# Side-chain swaps in a nanobody against acylphosphatase

The target is a bacterial acylphosphatase, a small enzyme that hydrolyzes acyl phosphates. The site considered here consists mainly of helices and neighboring loops.

Target sequence: MTKQVRILVSGRVQGVYFRAFTQKEAKKHKLSGFAKNLPDGRVEVIAAGPKEAVEKLIRWCHKGPITARVDHIETEELTGIDIPAGFEIR

Starting nanobody: ELQLVESGGGLVQAGGSLTVSCAASGSIDSDYLLGWSRQAPGKERELVAAIDGDGSTDYADTVKGRFTISRDNAKNTLYLQMNSLKPEDTAMYYCAAMDMNIHSPHYEVYWGQGTQVTVSG

All structures and outcomes here come from calculation, and none reflects a measured affinity. Each candidate modifies the baseline, the best design so far. Numbering runs sequentially along each chain, and residues belong to the nanobody unless marked as the target's.

## Ala96Val and Tyr107Phe

Problem: In CDR3, Ala96 rests against target Tyr17, while Tyr107 touches target Phe21 and Lys24 and hydrogen-bonds to target Glu25. How do valine and phenylalanine compare?

Solution: Predicted binding is greatly reduced, with no reliable pose. Valine may crowd the target's ring, and phenylalanine lacks the hydrogen-bonding hydroxyl.

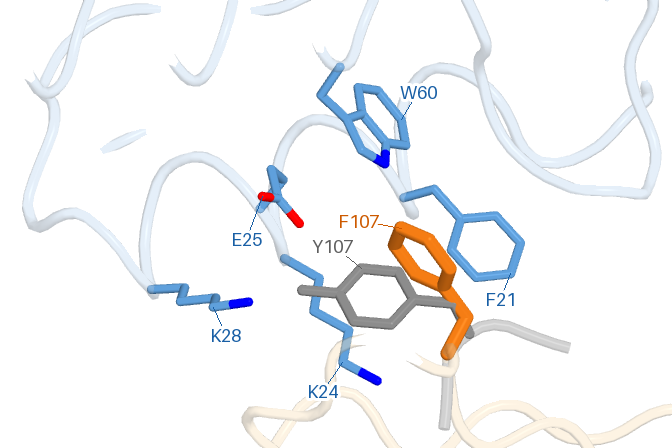
Tyr107Phe, old side chain gray and new orange, with target Phe21, Lys24 and Glu25 in blue. In every panel, a dashed line is a polar contact in that particular model; some don't hold up in repeat predictions, and the text doesn't count them.

## Gly35Leu and Val109Ile

Problem: Gly35 in CDR1 grazes target Tyr17, and Val109 in CDR3 meets target Phe21. What does enlarging both do?

Solution: The calculation strongly disfavors it and leaves the placement uncertain. There may be too little room beside these rings.

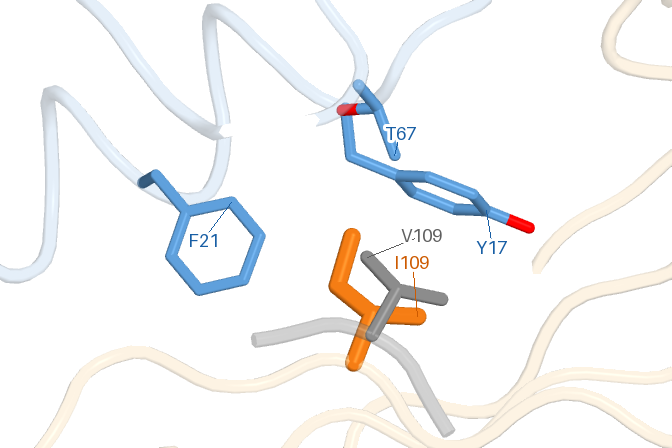
Val109Ile, overlaid on the baseline pose, with target Tyr17, Phe21 and Thr67.

## Leu33Gln and Asp58Glu

Problem: Leu33 in CDR1 brushes target Tyr17 and Ala20, and Asp58 in CDR2 salt-bridges target Arg19. How do an amide and a longer acid fare?

Solution: They are predicted to be damaging, and no clear pose emerges. Glutamine may be too polar here, or glutamate may misalign the bridge.

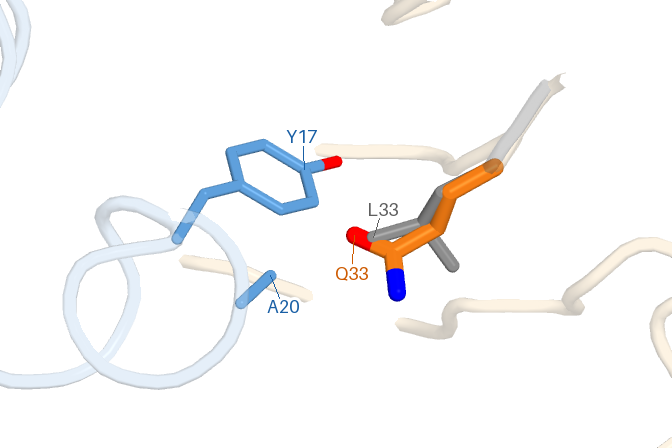
Leu33Gln, overlaid on the baseline pose, with target Tyr17 and Ala20.

## Leu33Ile and Glu108Trp

Problem: Leu33 skims target Tyr17 and Ala20, and Glu108 in CDR3 scarcely reaches target Phe21. What follows from isoleucine and tryptophan?

Solution: Predicted binding is improved, and this becomes the baseline. The nanobody shifts, seating Ile33 against target Ala20, Phe21 and Lys24, while Trp108 finds no lasting partner. Trp36 and Ala50 engage target Tyr17, Ser30 replaces Asp99 in bonding to target Lys24, and Glu44 and Arg45 lose contacts with target Arg12. Isoleucine's branching may suit the helix surface, though neither swap is tested alone.

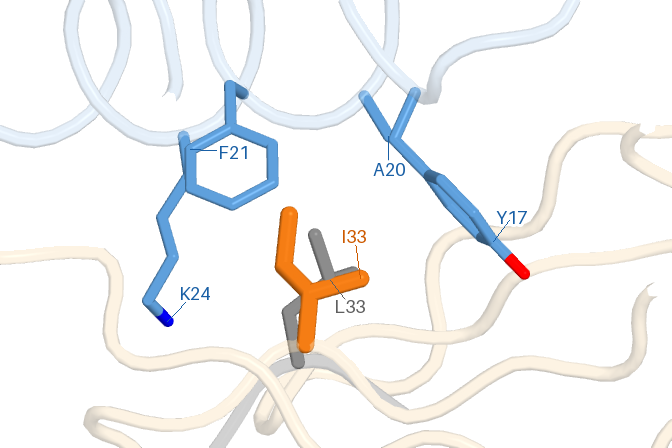
Leu33Ile, the old binder overlaid on the new pose, with target Ala20, Phe21 and Lys24.

## Ile33Leu and Ile102Tyr

Problem: Ile33 contacts target Ala20, Phe21 and Lys24, while Ile102 in CDR3 has no consistent partner. How do leucine and tyrosine compare?

Solution: The result is a predicted loss. Leu33 misses target Lys24, a plausible cause, and Tyr102 adds no stable contact, although Tyr107 gains one with target Phe21.

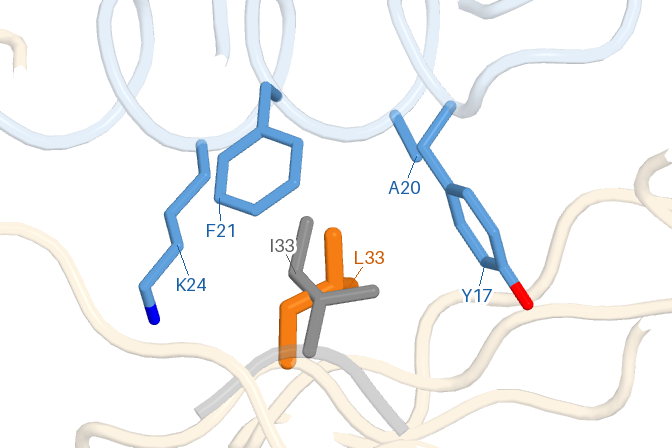
Ile33Leu with target Ala20, Phe21 and Lys24.

## Ile33Leu and Pro105Asn

Problem: Ile33 lies against the target helix, and Pro105 in CDR3 makes no regular contact. What if leucine comes with asparagine?

Solution: The pair is heavily disfavored, without a dependable pose. Poorer packing at position 33 or a looser loop could be responsible.

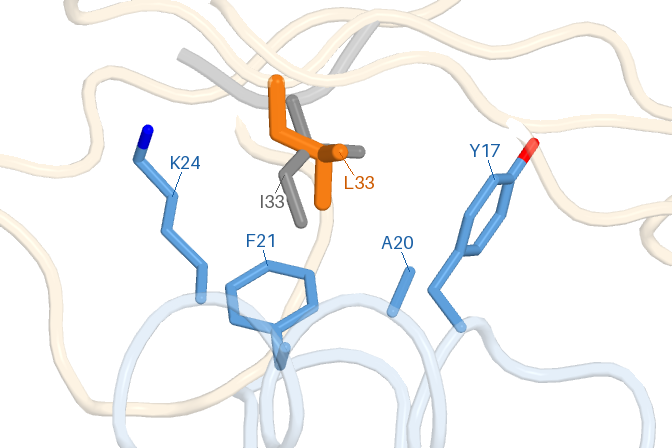
Ile33Leu, overlaid on the baseline pose, with target Ala20, Phe21 and Lys24.

## Ile33Phe, Asp99Arg and Ile102Glu

Problem: Of these residues, only Ile33 consistently touches the target. What happens with a ring there and altered charges in CDR3?

Solution: Predicted binding drops sharply, and the docking is unresolved. Phenylalanine may overfill the space beside target Phe21, though the charges could also matter.

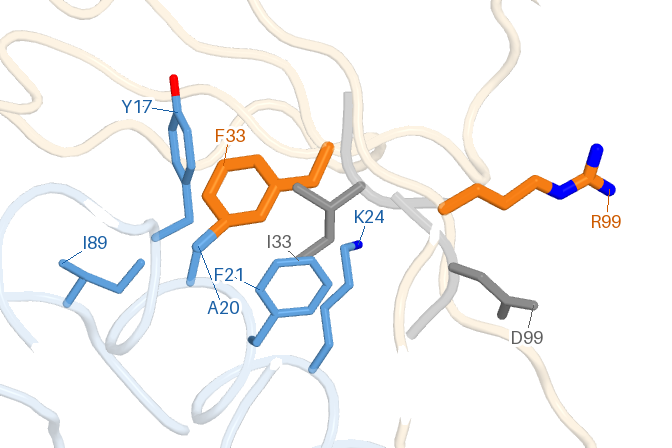
Ile33Phe and Asp99Arg with target Tyr17, Ala20, Phe21 and Lys24.

## Ser56Trp and Met100Tyr

Problem: Ser56 in CDR2 hydrogen-bonds to target Lys27, and Met100 in CDR3 leans on target Phe21 and Lys24. Do aromatics suit these positions?

Solution: They are predicted to be very damaging. No trustworthy pose remains, perhaps because rigid rings cannot replace a small hydroxyl and a flexible chain.

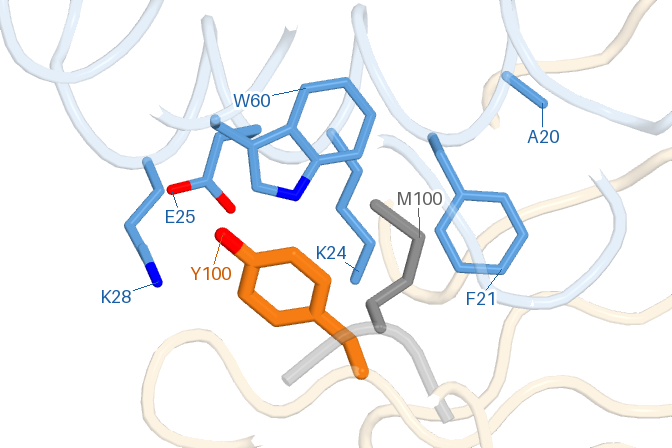
Met100Tyr, overlaid on the baseline pose, with target Phe21, Lys24 and Glu25.

## Asn101Asp, Pro105Asn and Trp108Glu

Problem: None of these CDR3 residues holds a stable target contact. What comes of adding two acids and removing a proline?

Solution: A large predicted gain makes this the baseline. The new residues also lack steady partners, but Met98 reaches target Thr67, and Met100 trades target Lys24 for target Pro65 and Ile66. Trp36 loses its backbone bond to target Tyr17. The loop may settle differently, and negative charge may complement this lysine-rich site, but no single swap can be credited.

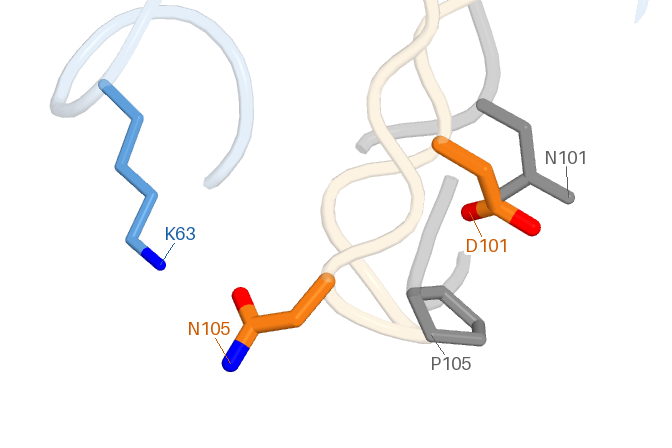
Asn101Asp and Pro105Asn with target Lys63.

## Ile33Leu and Gly35Leu

Problem: Ile33 sits on target Ala20, Phe21 and Lys24, and Gly35 lightly touches target Tyr17. How do two leucines fare?

Solution: The calculation strongly disfavors them and cannot place the nanobody reliably. Leucine may fit poorly at 33 and crowd the target's ring at 35.

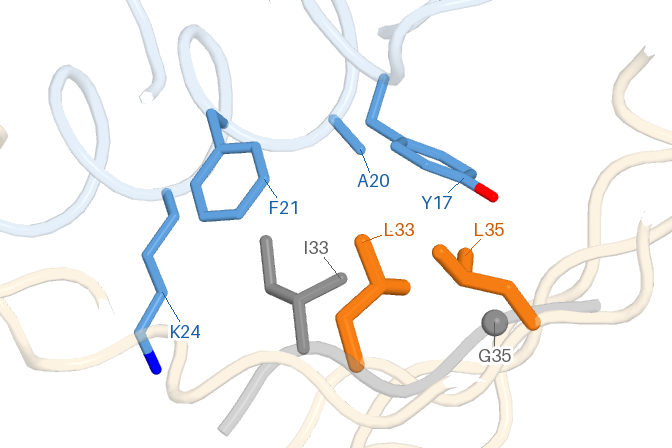
Ile33Leu and Gly35Leu with target Tyr17, Ala20, Phe21 and Lys24.

## Asp54Pro, Tyr59Asn and Asn105Ser

Problem: In CDR2, Asp54 salt-bridges target Lys27 and Tyr59 grazes target Arg19, while Asn105 in CDR3 has no fixed partner. What do these swaps bring?

Solution: They bring a steep predicted loss and an uncertain pose. Proline removes the bridging charge and may distort CDR2.

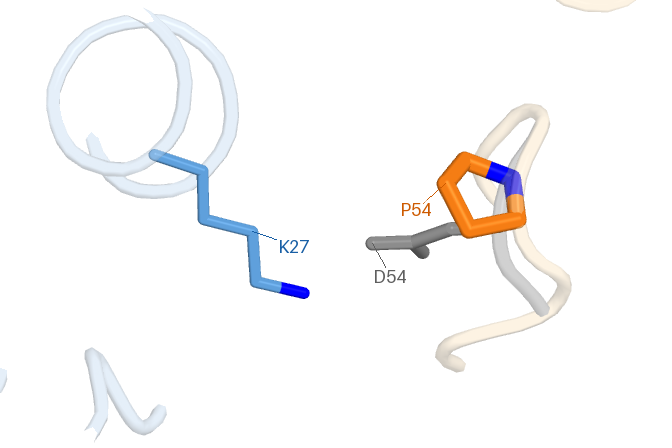
Asp54Pro, overlaid on the baseline pose, with target Lys27.

## Asp31Glu and Asp52Tyr

Problem: Target Lys24 makes a backbone hydrogen bond with Asp31 in CDR1 and a salt bridge with Asp52 in CDR2. How do glutamate and tyrosine compare?

Solution: Predicted binding is much reduced, with no convincing arrangement. A likely reason is that bulky, neutral tyrosine cannot balance the lysine's charge.

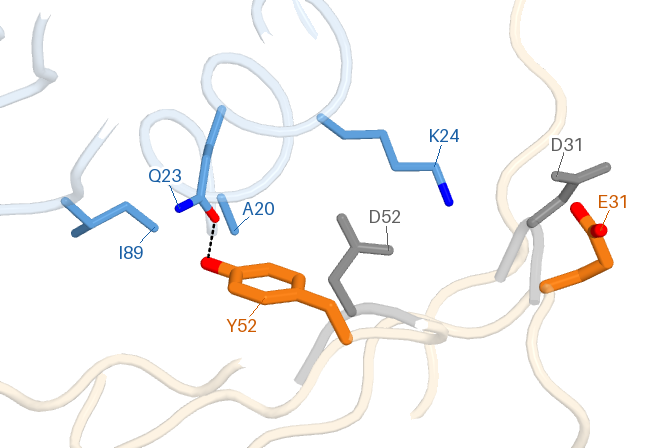
Asp52Tyr and Asp31Glu with target Ala20, Gln23 and Lys24.

## Ser30Phe, Ile33Arg and Asn105Ser

Problem: Ser30 in CDR1 brushes target Lys24, Ile33 nestles against the same helix, and Asn105 lacks a steady contact. What does replacing them do?

Solution: The candidate is predicted to be severely damaging, and its pose is undetermined. Arginine may disrupt nonpolar packing and repel target Lys24.

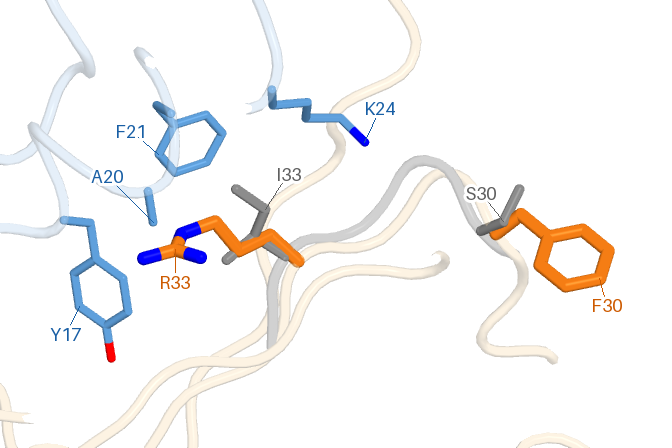
Ile33Arg and Ser30Phe, overlaid on the baseline pose, with target Ala20, Phe21 and Lys24.

## Ile33Leu, Ser56Asn and Met98Ile

Problem: Ile33 meets the target helix, Ser56 bonds to target Lys27, and Met98 spans target Tyr17, Phe21 and Thr67. How do chemically similar replacements fare?

Solution: They are strongly disfavored, and no firm pose is found. Since polarity changes little, shape probably matters.

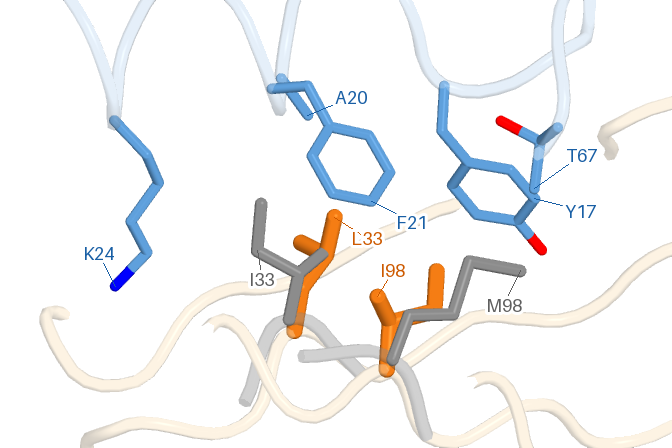
Ile33Leu and Met98Ile with target Tyr17, Phe21, Lys24 and Thr67.

## Ser56Asn, Met98Ile and Ile102Pro

Problem: Ser56 and Met98 hold those same contacts, and Ile102 now rests on target Trp60 and Lys63. What if proline joins asparagine and isoleucine?

Solution: The predicted loss is large. In a shifted pose, Asn56 loses target Lys27, Ile98 misses target Thr67, and Pro102 lies against target Lys27. Ile33 loses target Phe21 and Lys24, which pick up CDR3 contacts, and Ser37 loses its bond to target Tyr17. The shorter CDR3 side chains may be unable to maintain the earlier fit.

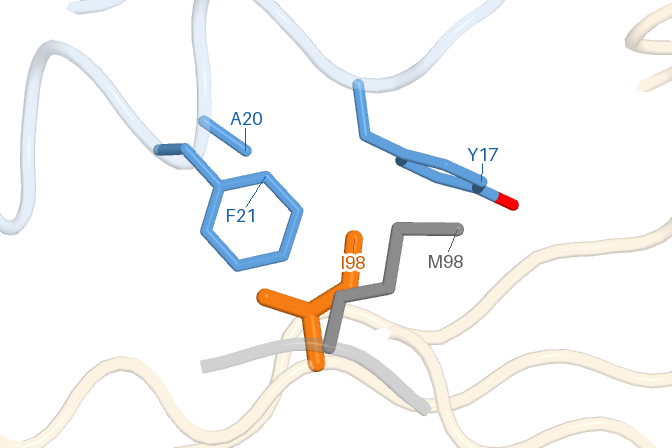
Met98Ile, the old binder overlaid on the new pose, with target Tyr17, Ala20 and Phe21.

## Ser30Asp, Ser56Tyr and Ile102Leu

Problem: Ser30 skims target Lys24, Ser56 bonds to target Lys27, and Ile102 contacts target Trp60 and Lys63. What do an acid, a ring and an isomer do?

Solution: Predicted binding falls far below the baseline, with no secure placement. Tyrosine may be too large at 56, in line with the other replacements there.

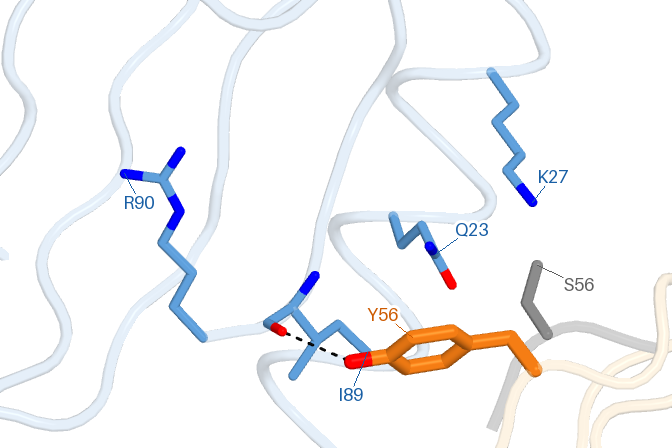
Ser56Tyr with target Gln23, Lys27, Ile89 and Arg90.

## Ile33Phe and Tyr107Asp

Problem: Ile33 touches target Ala20, Phe21 and Lys24, while Tyr107 just reaches target Lys63. How do phenylalanine and aspartate fare?

Solution: The calculation heavily disfavors them and yields no reliable pose. Crowding at 33 may outweigh any attraction between aspartate and the target's lysine.

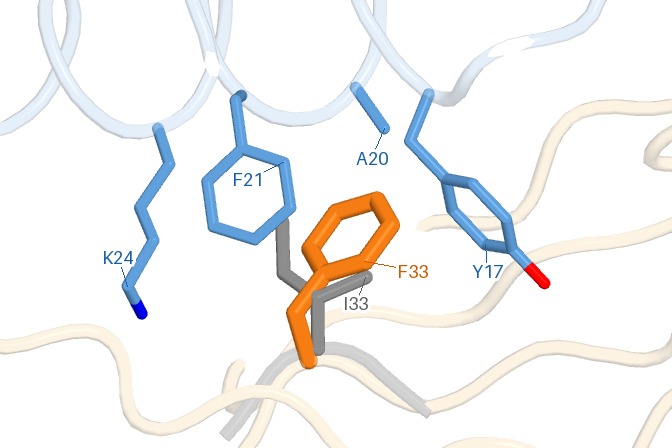
Ile33Phe, overlaid on the baseline pose, with target Ala20, Phe21 and Lys24.

## What this target wants

The best design overall carries Leu33Ile, Asn101Asp and Pro105Asn, with position 108 back to glutamate. Its modelled interface is confident, and its predicted binding is greatly improved over the start.

Final nanobody: ELQLVESGGGLVQAGGSLTVSCAASGSIDSDYILGWSRQAPGKERELVAAIDGDGSTDYADTVKGRFTISRDNAKNTLYLQMNSLKPEDTAMYYCAAMDMDIHSNHYEVYWGQGTQVTVSG

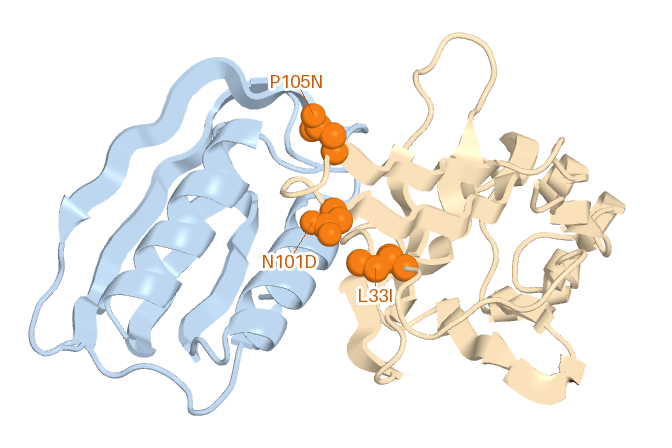
The whole complex, target pale blue and binder pale orange, with side chains that differ from the start as orange spheres.

The predictions favor a closely fitted nonpolar center. Ile33 covers target Ala20, Phe21 and Lys24, while Leu47, Ala50, Met98 and a hydrogen bond from Ser37 surround target Tyr17. Leu47 also pairs its backbone with target Gly15. Flexible Met98 and Met100 reach the target loop from Pro65 to Thr67, and Ile102 meets target Trp60 and Lys63.

Around that center, they favor short acidic or polar side chains. Asp52, Asp54 and Asp58 pair with target Lys24, Lys27 and Arg19 respectively, and Ser56 also bonds to target Lys27. A more acidic CDR3 without Pro105 is favored as a combination.

The calculation disfavors candidates that replace Ile33, enlarge Gly35 or Ser56, exchange the CDR3 methionines or remove the CDR2 acids. Because these swaps all come in combinations, each individual preference remains an inference.